Scientist: The starting design is a nanobody (VHH) against a bacterial S-adenosyl-l-methionine hydroxide adenosyltransferase.

Target: MKQNNIITLTTDFGLSDPFVGIMKGVMFGINPSIKFIDISHLIEPQNIMQAYYTLKYSYKYFPSGTIHMAVVDPGVGSERRPILIESKDYFFIGPDNGIFSFIFENEPSANVIELTEKKFFLPSLSQTFHGRDIFASVAGWLSSDVKPYEFGIPINNPVILKTPEPDMGKEKISGEVIHIDRFGNLITNISETQFHSFVSERNGKAKIKIKNLTIPSLCKSYSEANRLKPSSIFNSWGLLEIFIKNGDASKKLKTKKGNRVIIAMSAKQ

Starting binder: DVQLQESGGGLVQAGGSLRLSCAASGSLSSMEQVGWWRQAPGKEREFVARITKSGTISLADSVKGRFTISIDSAENTLALQMNRLKPEDTAVYYCFAYKRKLYWGQGTQVTVSS

Co-folded model of the target and the binder:
């Protein structure tokens, strides 16, 4: 795999503080040809799972050789390892806390390197800002054709994030809200495939429930929904999403991440 | 695929020396990294030393100044010279080779008596 000059950034640093700008400055000091793409800096503080989903559903849209950096790092300064993952088409740089573990779903043998070679770090290594001191510096050198094996030692036991999976029962699917987007839409862990498999084996009409409410419709597009009423759709991630046309489902339904979503069959209508 | 076989382990008194060797079925100099890990009873495997294809050598802090790693390209063997051994160095020592895939040897026991 040939490196390119594209580095993507996914962080919980926000846009108000200078942390992202500092990381970019460090990388420019090593390779001024880098092209930065900000995937998101508004990951909720310390929310590794949110960053996991953000990257899982975005990383494949970049050219081969892109370096994906993620810094959502509640374990900074602890025993957690800094890592580089070399997959078939991409590099990933960040903390060994499960944030990249979606890679191993399709590439169980992807190369994982612990970043141990201090000559590729900033000289004044802090206990609080490895994004600047380790990850930005290593990404800069990696983009400058330094080989992955120069950065550290291979490991075979990366942290694997346990993601919530729906319970696929005989009479119901029991899933949950895993993400709430900027518009208040409720994204669940129930895939379109799981939903259709469940429904195709049963009589009746599928009934979607959240917080003791039955969602009245499953739409093919947002425009089909009745204004200001809860509806559902399969979104671009292939997941069941609950929304309110021209409204905010999270606020209206008083729903947050982790709330249960139940799919069951009802009597024919 | 690369097969790795360690030798040179044994029992030694504290302060003594041992030299471990690792023979490989494929060229060690073509590997991206080669080196040694060790595992003490009841503990996880820990890094000891490695050499990269470019010749960069890295050692764990616990063995710096005492252990030396080298490749004999003519014999296609990897060596670990262990000096001033301590009881804490007691472990099974594993040779590894890496090129897109991580290959391990079977391990050789090193026991350092006090």
């Amino acid at each position: 795999m040939k490196q390119n000059n594209i580095i993507t950034l996914t962080t919980d640093f926000g846009l108000s503080d200078p942390f992202v700008g500092i990381m970019k400055g460090v990388m420019f000091g090593i390779n001024p040809s880098i092209k930065f793409i900000d995937i998101s800096h508004l990951i909720e503080p310390q929310n590794i799972m949110q960053a996991y989903y953000t990257l899982k559903y975005s990383y494949k849209y970049f050219p081969s050789g892109t370096i994906h950096m993620a810094v959502v790092d509640p374990g900074v300064g602890s025993e957690r390892r800094p890592i580089l993952i070399e997959s078939k088409d991409y590099f990933f740089i960040g903390p060994d806390n499960g944030i990249f573990s979606f890679i191993f779903e399709n590439e169980p043998s992807a190369n994982v390197i612990e970043l141990t070679e201090k000559k590729f770090f900033l000289p004044s290594l802090s206990q609080t800002f490895h994004g600047r001191d380790i990850f930005a510096s290593v990404a800069g050198w990696l983009s400058s054709d330094v080989k992955p094996y120069e950065f550290g030692i291979p490991i075979n036991n990366p942290v694997i994030l346990k993601t919530p999976e729906p319970d696929m029962g005989k009479e119901k699917i029991s899933g949950e809200v895993i993400h709430i987007d900027r518009f208040g839409n409720l994204i669940t862990n129930i895939s379109e495939t799981q939903f259709h498999s469940f429904v195709s084996e049963r009589n009746g009409k599928a009934k979607i429930k959240i917080k003791n409410l039955t969602i009245p419709s499953l739409c093919k597009s947002y425009s089909e929904a009745n204004r200001l009423k809860p509806s559902s759709i399969f979104n671009s991630w292939g997941l069941l999403e609950i929304f309110i046309k021209n409204g905010d489902a999270s606020k209206k339904l008083k729903t947050k991440k982790g709330n249960r979503v139940i799919i069951a069959m009802s009597a024919k209508q | 695929d690369v097969q790795l076989q360690e030798s040179g382990g044994g029992l030694v008194q504290a302060g003594g020396s041992l030299r471990l060797s690792c023979a490989a079925s494929g060229s060690l100099s073509s590997m991206e990294q080669v080196g040694w890990w060790r595992q003490a009873p009841g503990k996880e495997r820990e890094f000891v030393a490695r050499i990269t294809k470019s010749g960069t050598i890295s050692l764990a802090d616990s063995v710096k100044g005492r252990f030396t790693i080298s490749i004999d390209s003519a014999e296609n063997t990897l060596a670990l010279q262990m000096n001033r051994l301590k009881p804490e160095d007691t472990a099974v020592y594993y040779c590894f080779a890496y090129k897109r895939k991580l290959y391990w040897g079977q391990g050789t026991q090193v026991t350092v008596s006090s």

How does it sit?

Colleague: Along the target's stretch from Y149 to P154, numbering each chain sequentially rather than by an antibody scheme. The binder's CDR1 and CDR2 loops gather around Y149, with CDR2 also reaching target E117 and E150. Its framework covers target I153, and CDR3 meets N111 and P154. All structures and outcomes here are computed, with no measurements behind them.

Scientist: Is Q to D at binder position 33 a neutral change for binding?

Colleague: No, it's predicted to be highly detrimental. Q33, in CDR1, hydrogen-bonds to the backbone of target Y149 and G152, and the variant has no reliable placement. Aspartate is shorter and cannot donate hydrogen bonds, which may explain it.

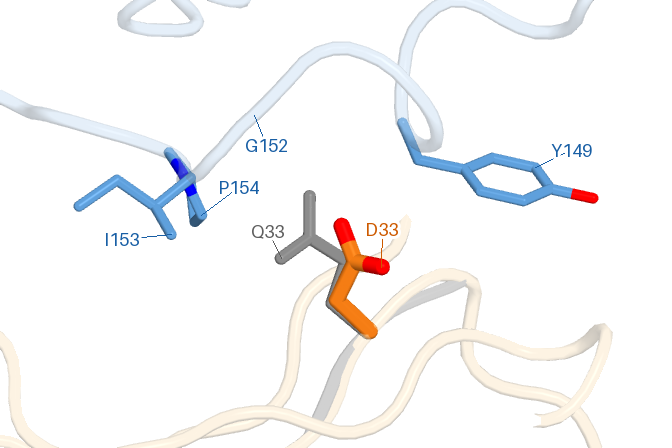
Q to D at 33, overlaid on the earlier pose near target Y149 and G152, with the old side chain gray, the new orange and target residues blue. Throughout, dashed lines are the polar contacts of just the one model drawn; some don't hold up in repeat predictions, and the text doesn't count them.

Scientist: Does L to F at position 102 help or hurt?

Colleague: It helps, in the prediction. This CDR3 leucine touches only target P154, while phenylalanine also reaches I155 and N156. That wider coverage seems to outweigh binder F96 losing its packing against P154. This variant becomes the reference, the best design so far, on which replacements are made and judged.

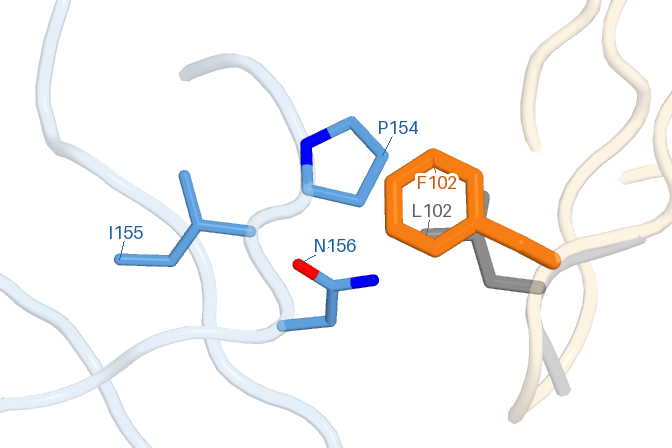
L to F at 102, beside target P154, I155 and N156.

Scientist: With Q to K at position 33, would the binder hold on more firmly?

Colleague: No, it's expected to hold far less firmly, and no convincing pose emerges. Lysine can donate hydrogen bonds, but probably cannot reproduce the fit of glutamine's neutral amide against the target backbone.

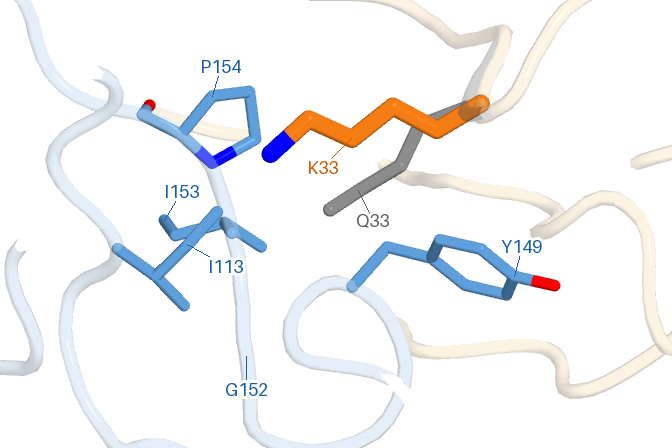
Q to K at 33, overlaid on the earlier pose near target Y149, G152 and P154.

Scientist: What's the outcome of E to S at position 32 with F to L at 102?

Colleague: A reduction in predicted binding. Serine still touches target Y149, but leucine gives up I155 and N156. Binder F96 regains target P154, while binder Q33 stops packing against Y149. Losing the ring is a plausible cause, given the earlier single replacement, though serine's share is unknown.

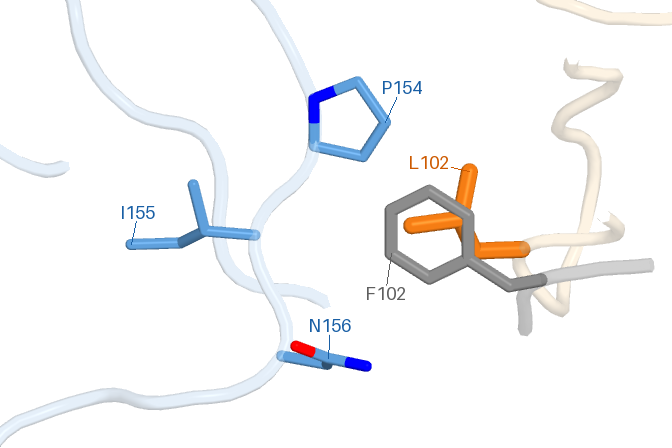
F to L at 102, beside target P154, I155 and N156.

Scientist: Is K to L at position 53 neutral?

Colleague: Yes, about neutral as modelled, so the reference keeps K53. Either CDR2 side chain rests against target Y149, suggesting that this contact doesn't need the charge.

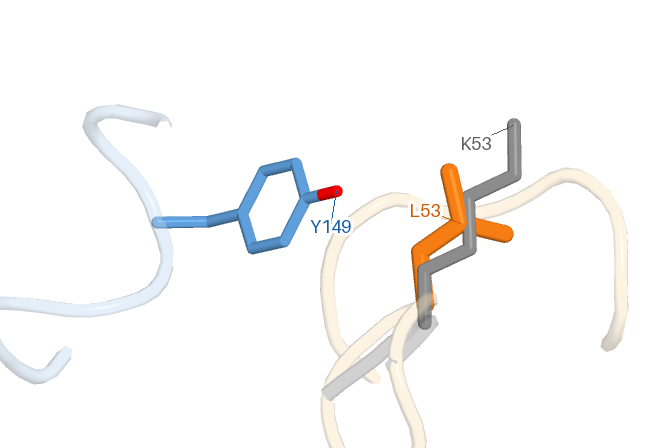
K to L at 53, beside target Y149.

Scientist: Does S to L at position 54 help or hurt?

Colleague: It's predicted to help. This CDR2 serine hydrogen-bonds to target E150, whereas leucine lies against both Y149 and E150. In this setting, the added packing apparently repays the lost bond. L54 joins the reference.

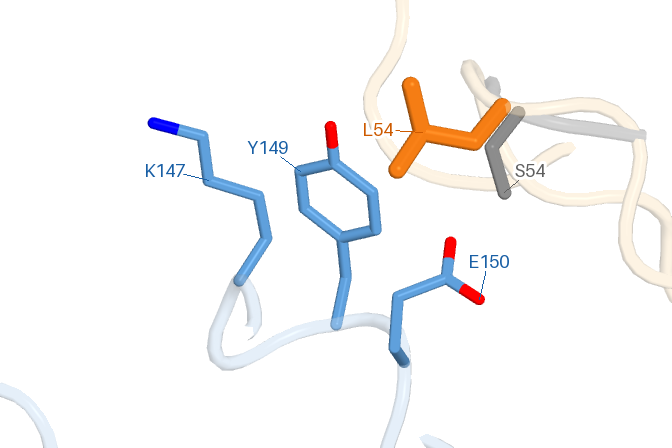
S to L at 54, near target K147, Y149 and E150.

Scientist: Would Q to W at position 33, with T to K at 52, give a firmer hold?

Colleague: No, a much weaker predicted one. In the reference, Q33 bonds to the target backbone, while T52 in CDR2 nestles against target Y149 and E150 and hydrogen-bonds to the latter. The variant cannot be placed with confidence. Either larger side chain could crowd this patch.

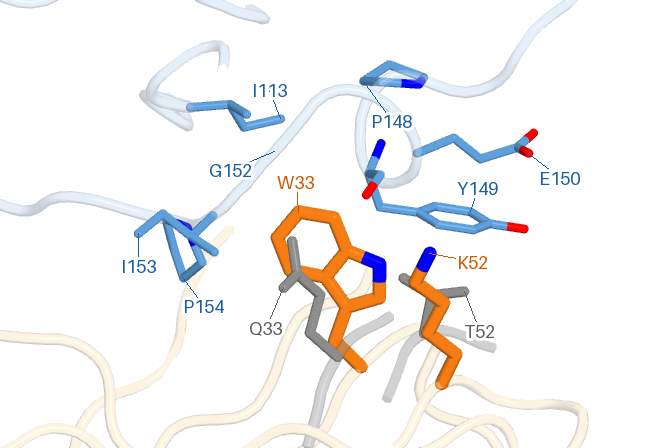
Q to W at 33 and T to K at 52, near target Y149, E150 and G152.

Scientist: What comes of E to W at position 32 with F to L at 96?

Colleague: An improvement in computed binding, and both enter the reference. Tryptophan keeps CDR1's contact with target Y149 and extends to N111. Position 96 in CDR3 only grazes target P154 either way, while the binder's framework W37 now packs against that proline. The broad tryptophan ring at 32 may contribute, but neither replacement can be credited alone.

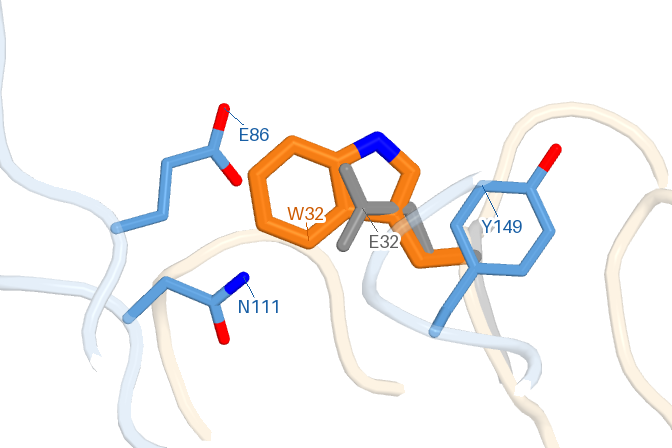
E to W at 32, near target E86, N111 and Y149.

Scientist: Is F to S at position 102 a neutral change?

Colleague: No, it's detrimental in the model. Serine has no lasting contact where phenylalanine covers target P154, I155 and N156, presumably because it is too small. Packing also disappears between binder Q33 and target Y149, and between binder W37 and target P154.

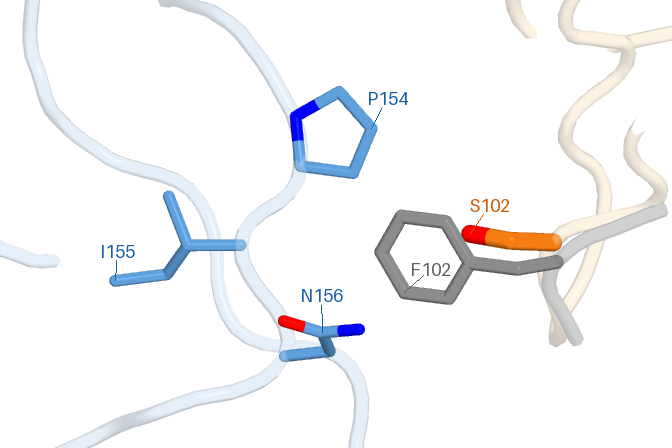
F to S at 102, beside target P154, I155 and N156.

Scientist: Do T to I at position 52 and L to G at 54 together help or hurt?

Colleague: They hurt predicted binding badly, leaving no dependable pose. Isoleucine lacks the hydroxyl that bonds to target E150, and glycine has no side chain to lay against Y149 and E150. Either loss could matter.

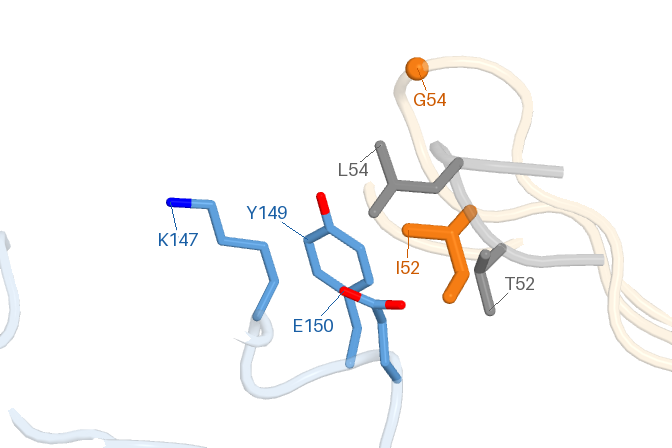
T to I at 52 and L to G at 54, near target Y149 and E150.

Scientist: With R to A at position 100, would the binder grip more firmly?

Colleague: No, the expected grip is about the same, and R100 stays. Both residues merely brush target S109, so this CDR3 side chain seems to contribute little.

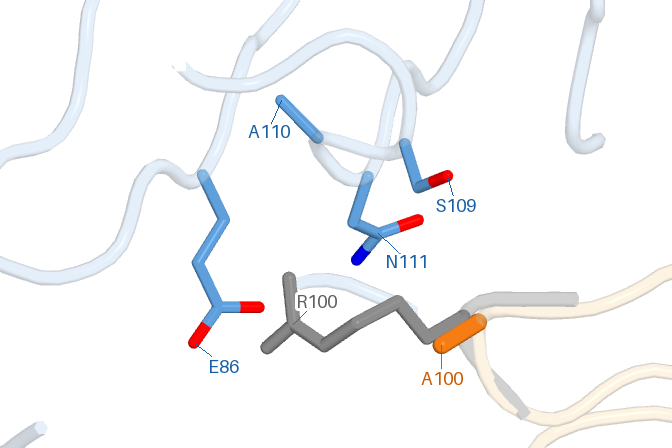
R to A at 100, near target S109 and N111.

Scientist: What's the outcome of T to F at position 52 with L to V at 54?

Colleague: A large reduction in predicted binding. The reference residues both contact target Y149 and E150, but the variant's placement is uncertain. Every variant that removes T52 has fared very poorly, which suggests its small size and hydroxyl matter, although each carries a second replacement.

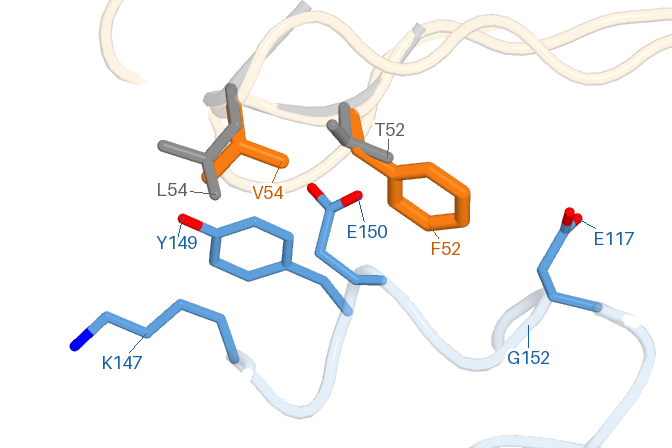
T to F at 52 and L to V at 54, overlaid on the earlier pose near target Y149 and E150.

Scientist: Is Y to R at position 98 neutral for binding?

Colleague: No, it's computed to be severely detrimental. This CDR3 tyrosine hydrogen-bonds to target N111 and lies against both N111 and P154. Arginine yields no trustworthy pose, perhaps because a flexible, charged chain cannot bridge them as the ring does.

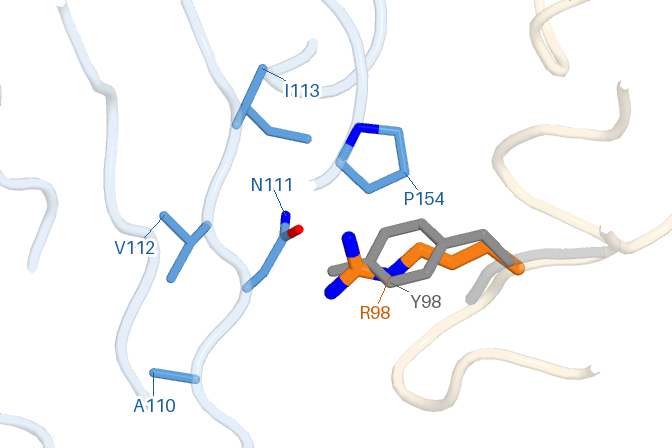
Y to R at 98, overlaid on the earlier pose near target N111 and P154.

Scientist: Does L to S at position 54 help or hurt?

Colleague: Neither, by prediction, so L54 remains. Serine trades packing against target Y149 and E150 for a hydrogen bond to E150. Binder R50 gains packing against target E117 and G152, while binder Q33 loses its bond to the Y149 backbone. Leucine's earlier advantage seems to depend on the surrounding sequence, and the contacts don't clearly explain why.

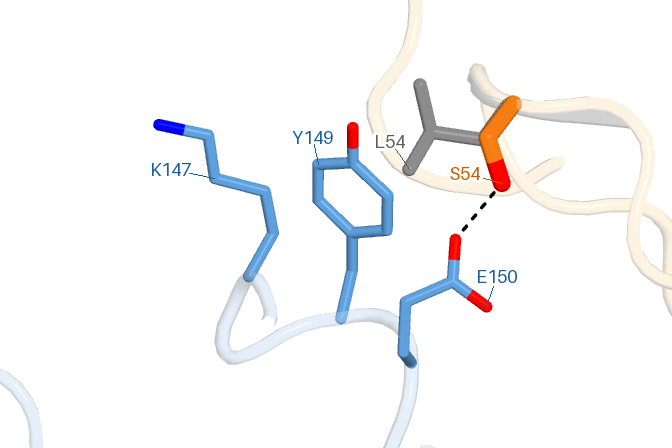
L to S at 54, near target K147, Y149 and E150.

Scientist: Would L to M at position 96, with F to W at 102, tighten the hold?

Colleague: No, the modelled hold is weaker. Tryptophan still covers target P154, I155 and N156, while methionine loses leucine's faint touch on P154. Binder W37 leaves that proline too, though binder Q33 gains it and binder R50 gains target I153. These mixed shifts don't single out a cause.

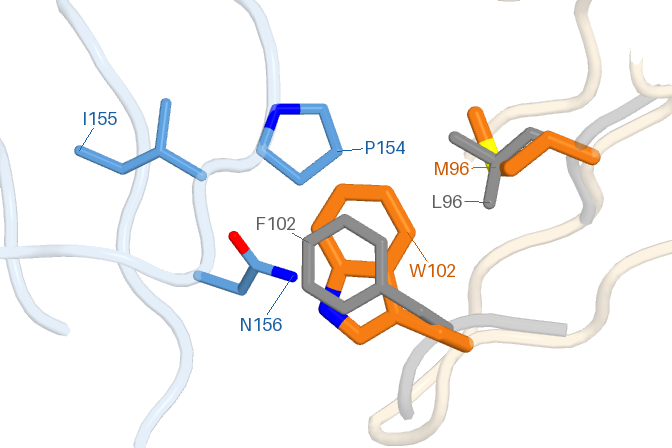
F to W at 102 and L to M at 96, near target P154, I155 and N156.

Scientist: Which design comes out best overall?

Colleague: The one carrying W32, L54, L96 and F102. Its predicted binding is far better than the starting design's, and its interface is confidently modelled.

Final binder: DVQLQESGGGLVQAGGSLRLSCAASGSLSSMWQVGWWRQAPGKEREFVARITKLGTISLADSVKGRFTISIDSAENTLALQMNRLKPEDTAVYYCLAYKRKFYWGQGTQVTVSS

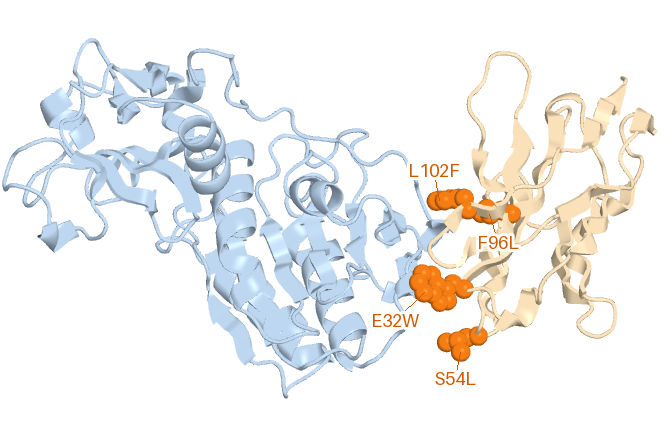
The whole final complex, with the target pale blue, the binder pale orange and side chains that differ from the start as orange spheres.

Scientist: So what does this target want from a binder?

Colleague: The predictions favor well-fitted hydrogen bonds bordered by aromatic packing. That means glutamine at binder position 33 for the backbone of target Y149 and G152, tyrosine at 98 for N111 and P154, and probably threonine at 52 for E150. Phenylalanine at 102 suits target P154 through N156, and tryptophan at 32 is favored together with leucine at 96.

Binder W37 and F47 cover target I153, binder R50 and S58 bond to target E117, and binder T56 bonds to target E150, though no variant tests these positions. Binder positions 53 and 100 look tolerant, and 54 accepts leucine or serine in the final setting. The predictions argue against charged residues at 33, arginine at 98, smaller side chains at 102 and, less certainly, bulkier ones at 52.